# Minibinder mutations against a protein kinase from Nocardia

The target was a protein kinase from Nocardia, possibly just one domain of it.

Target sequence: MRLICAIFCATAAVGTSFWLPSVASATDVHCTADSDTDITRVDGRTACRAASGTEGRSHSAGFDGVGYANATSGAVAVGLGAAGGVGASEGVGGIPIAIGLGPDAIALTSLADVEGRPPAGVGLSIAMDGSRAQVSSTEDTVVCLGSSALAWNGTTGAGCLATPLGVVRSTPPDRADPKTVPEQQLPPE

Starting binder: VKKKKKVFFILYDKDGNVIGFIEFPADDDDDDDEEDIEYAKEVLEENGGDPSKVHKIIRIRFA

Predicted starting complex, target first:
């Protein structure tokens, strides 16, 4: 069961053009999946994988980096990695977007419908240079680590931003007028 | 569809080339990285790759 899902063969991109263009040009790969497909493309340091289930549409790309997107249940997923970064998104519904830029940057966005909440909307994670950005709707979390990270859950309004000066998180002040609706299920303050 | 979380491994060789792109569902809060890494290397070997070439591993956990 799990072992069947784990059979990947990324070594197929064994192209003999190791060094041939590596000094002169940026490499890029693009992956698009719909109609229950799963595609992986590798070109040296650059890779993408896009997987699609029921009515999902996935777009991923690598630009000297790694992109991953996995969309099911009508989701539109986007994952981009560049300059050594990794952007990985998945959605059961919603529009998960993840963009990793620069060495060791990791951006993750995972969306799914959560009981008692509106359908998943847009989720966005952007991470640069060794930073980590993460959005998870099912865990109700946003994570910003490092010096350059942005995470935002458009369904809940939760977000964070990390800069070299520190991390700012939570709902934007543009909603300084608290509503009577349960914007916090815990203490209504 | 289920409550299981997916774990992805991106395996790199010493030159930074991607040599593995492995996905499997993880149960619950299984936090044993060493077991997952060994499994990823076994999958790589089963698909004709060389696990001794693995130099860097990025583990991606959606949660």
């Amino acid at each position: 069961m799990r072992l069947i899902c784990a059979i990947f063969c990324a070594t197929a991109a064994v192209g003999t053009s190791f060094w041939l263009p590596s000094v002169a040009s940026a490499t890029d790969v693009h992956c698009t999946a719909d109609s229950d497909t799963d595609i992986t493309r590798v070109d040296g340091r650059t890779a993408c994988r896009a997987a699609s289930g029921t009515e999902g549409r996935s777009h991923s790309a690598g630009f000297d980096g790694v992109g991953y997107a996995n969309a099911t249940s009508g989701a539109v997923a986007v994952g981009l990695g560049a300059a050594g970064g990794v952007g990985a998104s998945e959605g059961v519904g919603g529009i998960p977007i993840a963009i990793g830029l620069g060495p060791d940057a990791i951006a993750l966005t995972s969306l799914a419908d959560v009981e008692g909440r509106p359908p998943a909307g847009v989720g966005l994670s952007i991470a640069m240079d060794g930073s980590r950005a993460q959005v998870s709707s099912t865990e109700d979390t946003v994570v910003c680590l490092g010096s350059s990270a942005l995470a935002w859950n458009g369904t809940t309004g939760a977000g964070c931003l990390a800069t070299p000066l520190g991390v700012v998180r939570s709902t934007p002040p543009d909603r300084a007028d608290p509503k009577t609706v349960p914007e916090q299920q815990l203490p209504p303050e | 569809v289920k409550k299981k979380k997916k774990v992805f491994f991106i395996l790199y060789d010493k030159d930074g080339n991607v040599i593995g792109f492995i996905e499997f569902p993880a149960d619950d809060d299984d936090d044993d990285d060493e077991e997952d890494i060994e499994y990823a290397k076994e999958v790589l070997e089963e698909n004709g790759g060389d696990p001794s070439k693995v130099h860097k591993i990025i583990r991606i956990r959606f949660a």

Every structure and every effect on binding described here was predicted by computer, not measured.

## The binder's first strand and its neighbours

The first variant, F8→V + A63→N, ranked higher than the starting design and became the incumbent. The smaller valine still rested against target Y68. At the binder's C-terminus, alanine had only grazed target S136 and E139, whereas asparagine settled against E139. Binder K6 also gained a salt bridge to target E90, and binder F21 reached target A47. Less bulk at position 8 may have let the binder seat better, though either mutation could be responsible.

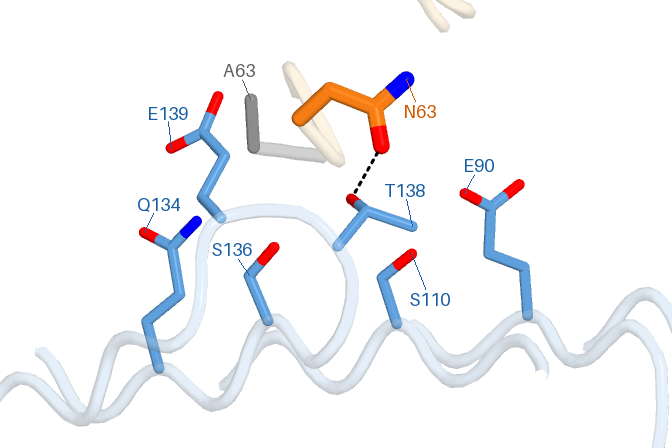
A63→N near target S110, S136, T138 and E139, with the old side chain in gray, the new one in orange and target residues in blue. These views use one predicted model apiece and draw its polar contacts as dashes; some don't hold up in repeat predictions, and the text doesn't count them.

K4→I + K6→H was predicted to boost binding and was carried forward. Position 4 had no lasting contact with the target as either residue. Histidine replaced the K6 salt bridge to target E90 with a hydrogen bond, while binder K3 took over the ion pair and lay against target V92 and A112. Giving E90 both a hydrogen-bond partner and a countercharge may have helped.

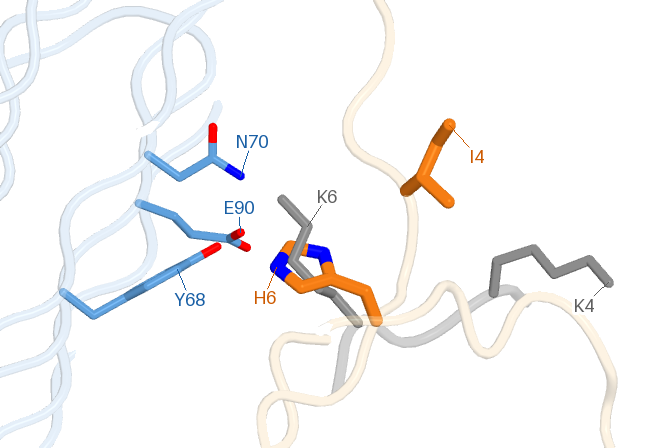
K6→H and K4→I, with target Y68, N70 and E90.

V1→Y + H6→K + V18→W ranked far lower and was dropped. It could not be placed reliably on the target, so its contacts are unknown. In the incumbent, binder V18 sat against target V42 and A47 and made a backbone hydrogen bond to G44. Tryptophan may be too large there, which seems a likelier cause than restoring the previously tolerated K6 or changing the peripheral V1.

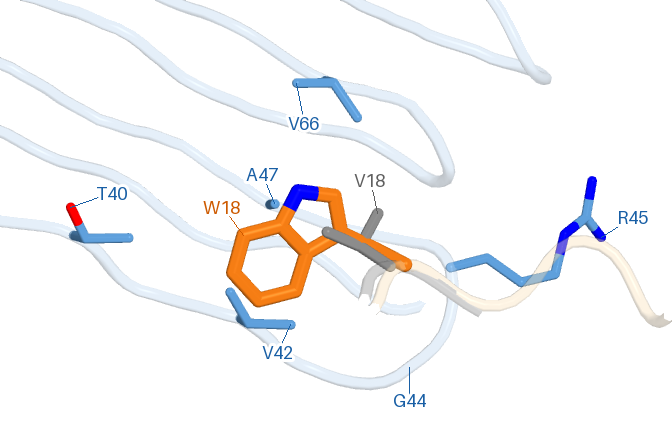
V18→W laid onto the earlier design's pose, beside target V42, G44, R45 and A47.

With I10→M + K56→L, the binder was expected to be much weaker, and again no dependable binding mode emerged. Binder I10, on the first strand, had covered target V66 and V86, and K56, on the third, had paired with target D104. Leucine cannot form that salt bridge, and flexible methionine may fit the valines less snugly than branched isoleucine. The incumbent stayed.

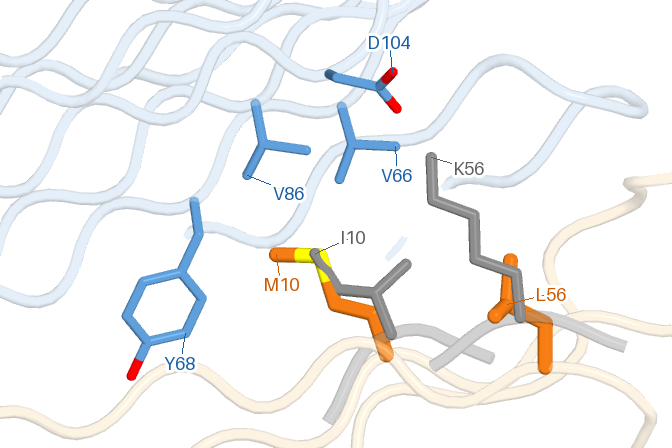
I10→M and K56→L, with target V66, Y68, V86 and D104.

V1→S + V8→F ranked lower and was discarded. Serine gave up the valine's faint contact with target S73 and V92. Phenylalanine touched target Y68 just as V8 had, but hydrogen bonds disappeared elsewhere, between binder F21 and target R49 and between binder N63 and target E139. The larger ring may have nudged the binder out of position.

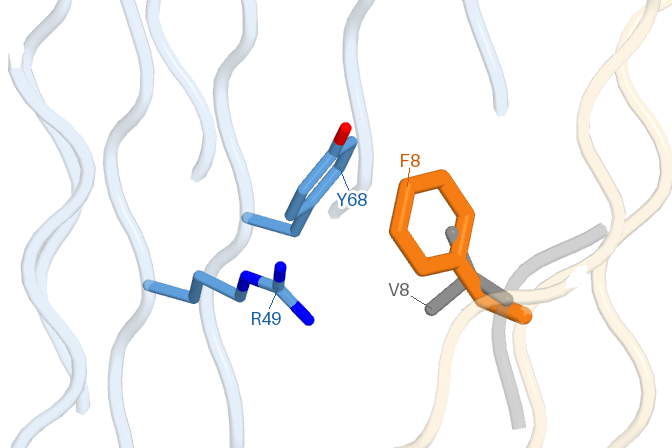
V8→F beside target R49 and Y68.

## The face around target Y68 and the loop at G44

E23→K + F62→I was predicted to diminish binding and was not kept. On the binder's second strand, E23 had formed a salt bridge with target R49, despite lying near the like-charged D38. Lysine merely brushed that area. On the third strand, F62 had spanned target Y68, A88, S89, E90 and S110, of which isoleucine retained only Y68 and E90. Binder K3 lost its contacts too. Both the charge reversal and the reduced coverage plausibly contributed.

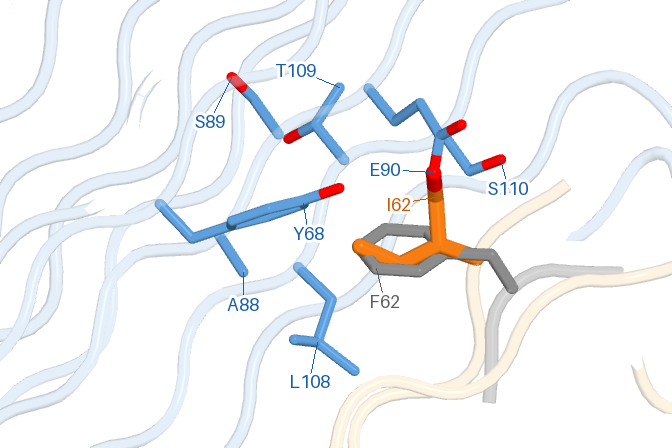
F62→I, with target Y68, A88, S89, E90 and S110.

A weaker binder was also expected from N17→S + V18→A, so the incumbent stood. Serine still lay against target G44, and alanine preserved the backbone hydrogen bond to it, but the nonpolar contacts with target V42 and A47 vanished. So did the hydrogen bond from binder F21 to target R49 and the salt bridge from binder K56 to target D104. Alanine was probably too short to anchor this loop.

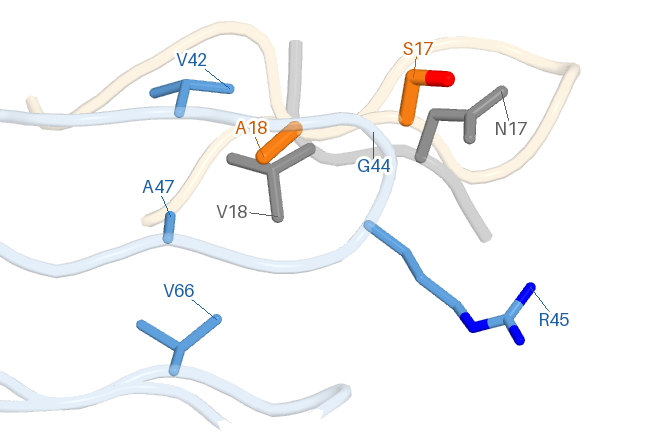
V18→A and N17→S, with target V42, G44, R45 and A47.

F21→L + R61→H ranked below the incumbent and was set aside. The ring of binder F21 had reached target T40, A47, C48, R49, V66 and Y68. Leucine kept only R49 and V66, along with the backbone hydrogen bond to R49. Position 61 went from no regular contact to a slight touch on target L108. The smaller footprint at 21 is the likelier cause, since a flat ring can cover more of a sheet than leucine can.

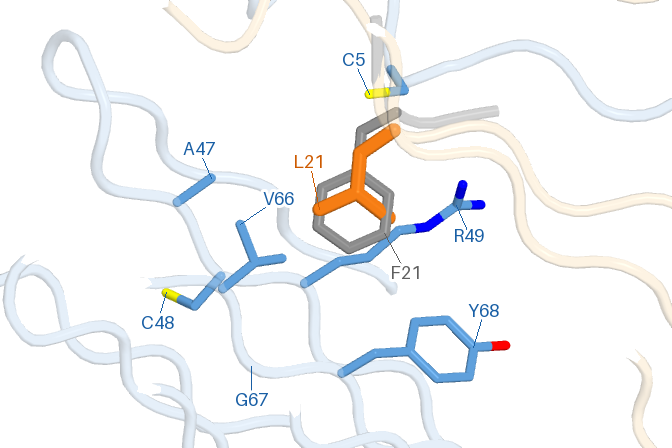
F21→L, with target A47, C48, R49, V66 and Y68.

K5→Y + V7→L + E23→D ranked higher and took over as the incumbent. Tyrosine newly skimmed target E139, while position 7 remained clear of the target. The shorter aspartate kept both the salt bridge to target R49 and the proximity to D38. The binder shifted as a whole: its H6 leaned onto target E90 and its N63 gained a hydrogen bond to target T138, while its K3 left target E90, V92 and A112. The gain may reflect this reseating, but cannot be assigned to one mutation.

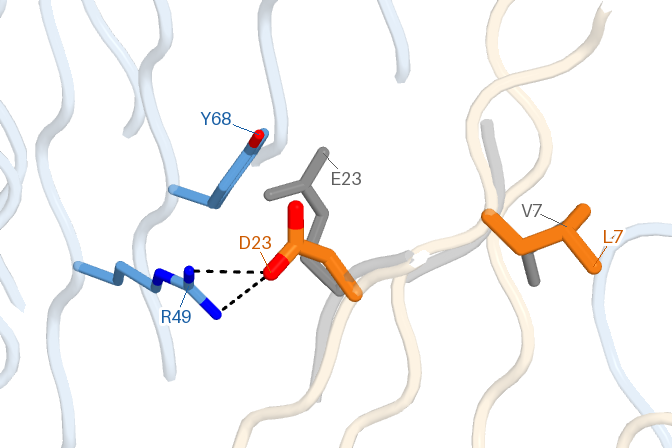
E23→D and V7→L, with target R49 and Y68.

For N17→Y + V18→Q, predicted binding fell sharply, no trustworthy complex was obtained, and the variant was dropped. Binder N17 had rested on target G44, and V18 on target V42 and A47. Tyrosine may have crowded the loop, and glutamine would bring a polar amide to a nonpolar patch, though both explanations are guesses without a pose.

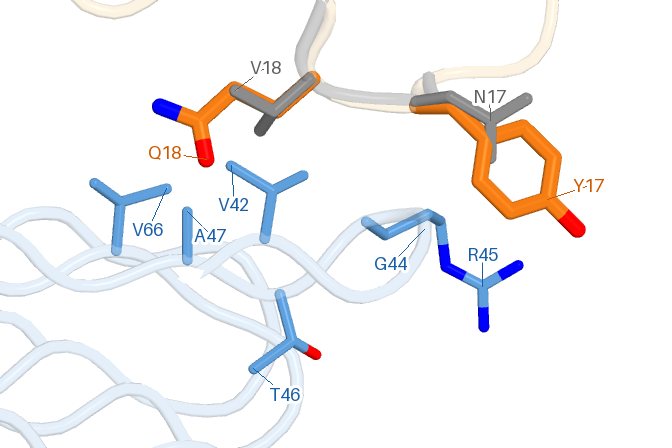
V18→Q and N17→Y laid onto the earlier design's pose, beside target V42, G44, R45 and A47.

## The binder's third strand and chain ends

V43→I + I60→L was expected to be a stronger binder and became the incumbent. Position 43, in the binder's helix, stayed out of the interface, and leucine met target L108 as isoleucine had. The pose moved, and binder N63 lost its hydrogen bond to target E139. These contacts do not explain the improvement.

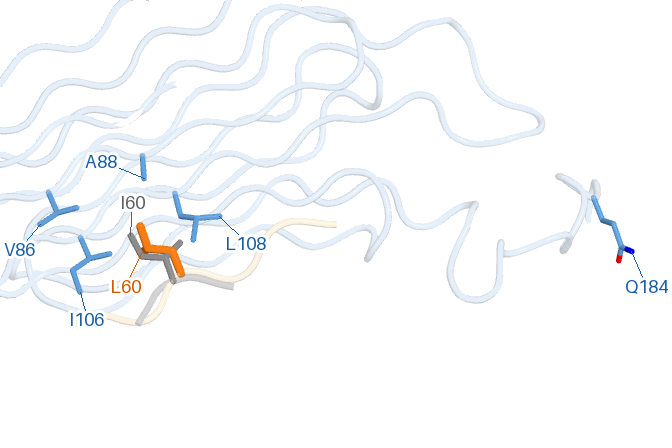
I60→L, with target V86, A88, I106 and L108.

V1→G + R61→V ranked higher and was adopted in turn. Position 1 did not engage the target before or after. Binder R61 had by now formed a salt bridge with target E139, which valine exchanged for a light touch on target L108. Meanwhile, binder N63 recovered its hydrogen bond to E139. Removing the arginine may have freed that glutamate for N63, and valine also suits a strand well.

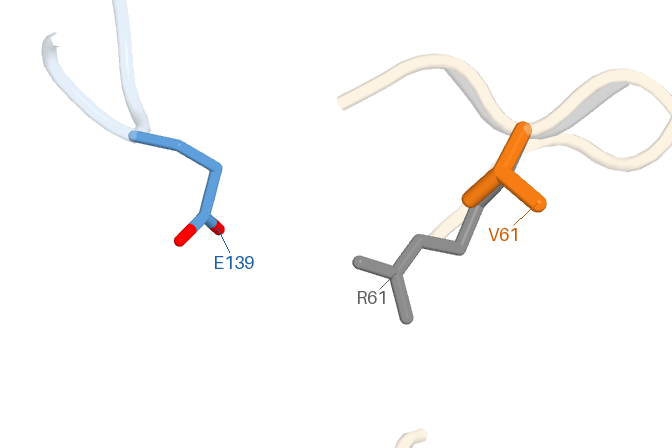
R61→V near target E139.

K3→R + P25→Y left the ranking essentially unchanged, so the incumbent was retained. Binder K3 now paired with target E139, and arginine made the same salt bridge. Position 25, on the second strand, made no persistent target contact as either proline or tyrosine.

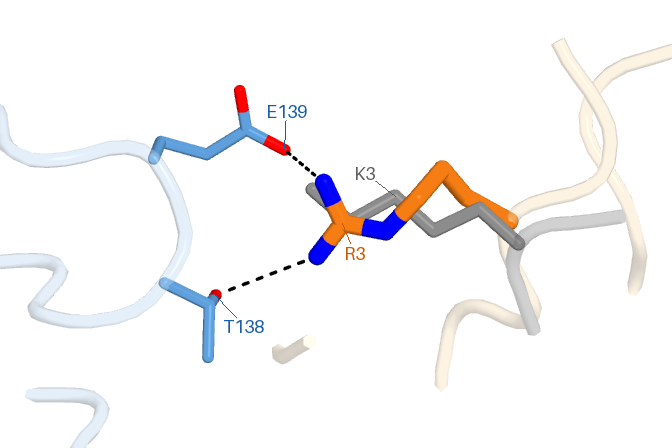
K3→R beside target T138 and E139.

V8→F + N63→Q was predicted to diminish binding greatly and was rejected. Binder N63 had hydrogen-bonded to target S136, T138 and E139, with a backbone hydrogen bond to S110. Glutamine still lay against E139, but kept only backbone hydrogen bonds, to S110 and T138. Its extra methylene probably carried the amide past its partners. Phenylalanine added a contact with target R49 to the one with Y68, yet binder I10 lost target V66 and binder F21 lost target Y68. This again suggests crowding at position 8, although that mutation was never tested alone.

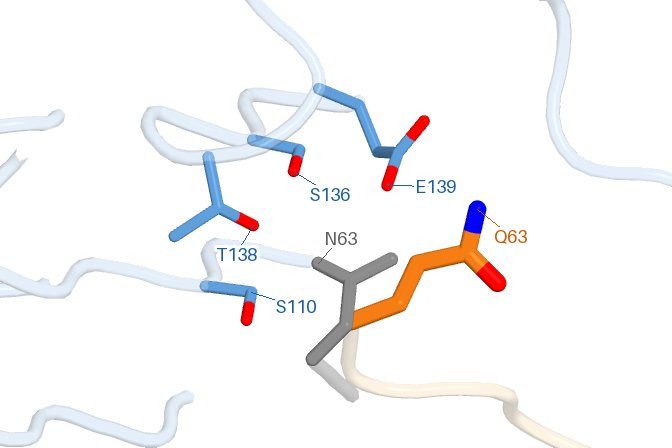
N63→Q, with target S110, S136, T138 and E139.

K3→R + H55→K ranked about level with the incumbent and was not taken up. Arginine again preserved the salt bridge to target E139, and neither side chain at binder position 55 engaged the target consistently.

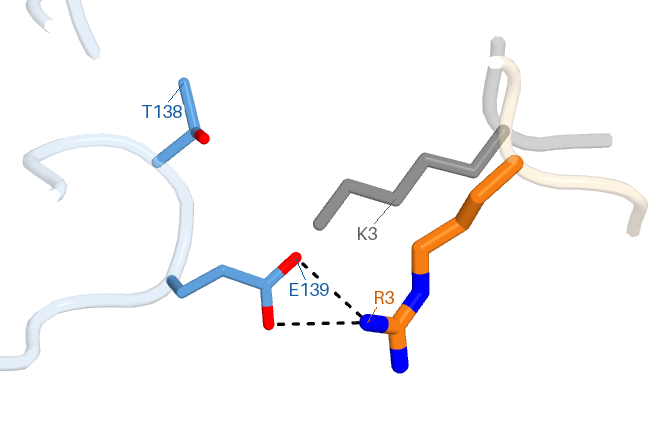
K3→R, with target T138 and E139.

Y12→M + V18→I + F62→L was expected to bind more weakly and was discarded. Methionine lost the tyrosine's marginal contact with target V66 and V86. Isoleucine kept target V42 and the G44 backbone bond but traded A47 for R45. Leucine held target Y68, A88, E90 and L108 while losing S89 and S110. Binder L60 gained target V86, and binder N63 added a backbone hydrogen bond to target S136 but lost its bond to E139. As with isoleucine earlier, an aliphatic residue at 62 covered less than the ring, which may account for part of the decline.

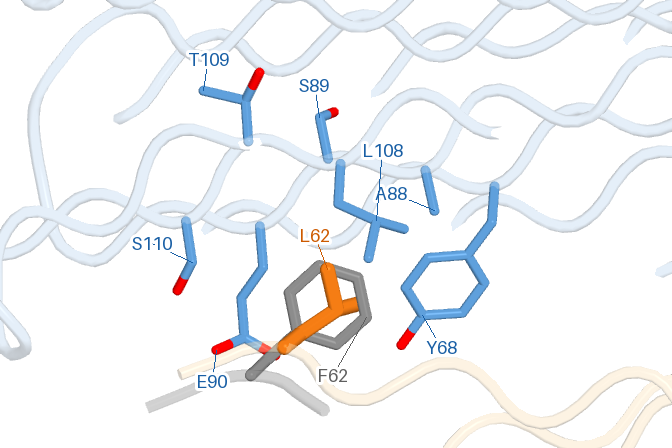
F62→L, with target Y68, A88, S89, E90, L108 and S110.

K3→R + D36→T made no appreciable difference to predicted binding, and the incumbent remained. Position 36, in the binder's helix, stayed away from the target, while arginine paired with target E139 as lysine had. A positive charge at position 3 appeared sufficient in either form.

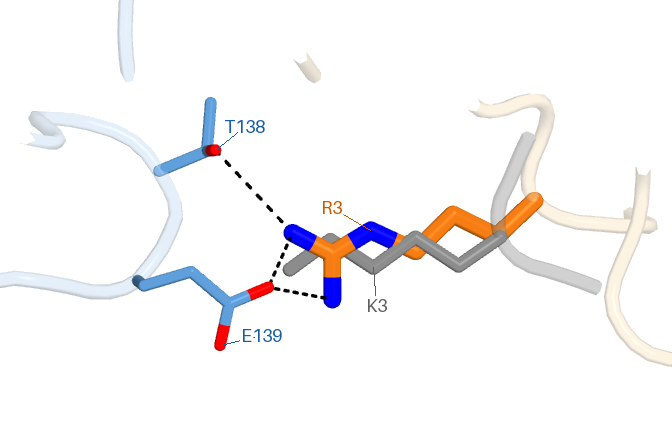
K3→R next to target T138 and E139.

## What this target wants from a binder

The best design carried V1→G + K4→I + K5→Y + K6→H + V7→L + F8→V + E23→D + V43→I + I60→L + R61→V + A63→N. It ranked far higher than the start, and its interface was predicted with confidence.

Best design: GKKIYHLVFILYDKDGNVIGFIDFPADDDDDDDEEDIEYAKEILEENGGDPSKVHKIIRLVFN

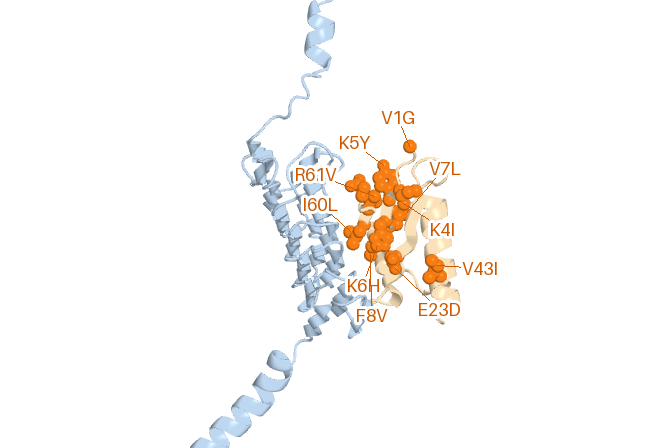
The whole final complex, with the target in pale blue, the binder in pale orange and side chains that differ from the start as orange spheres.

Because mutations came in groups, the preferences at single positions are inferences. The predictions favor a binder sheet with phenylalanines at 21 and 62, the first covering target A47, R49, V66 and Y68, and the second spanning target Y68, A88 to E90, L108 and S110. Compact nonpolar residues complete the face: V8 against target Y68, I10 over target V66 and V86, and L60 on target L108. In the binder's loop, they favor N17 beside target G44 and valine at 18, which fits target V42 and A47 while its backbone bonds to G44.

Around the rim, the predictions favor histidine at 6 for target E90, an acid at 23 for target R49, lysine at 56 for target D104, and lysine or arginine at 3 for target E139. Asparagine at 63 appears well sized for hydrogen bonding to target S136, T138 and E139.

The changes to avoid, on these predictions, are aliphatic replacements for either phenylalanine, a bulky ring at 8, a smaller, larger or polar residue at 18, a positive charge at 23, a longer amide at 63, and methionine at 10 combined with loss of the lysine at 56.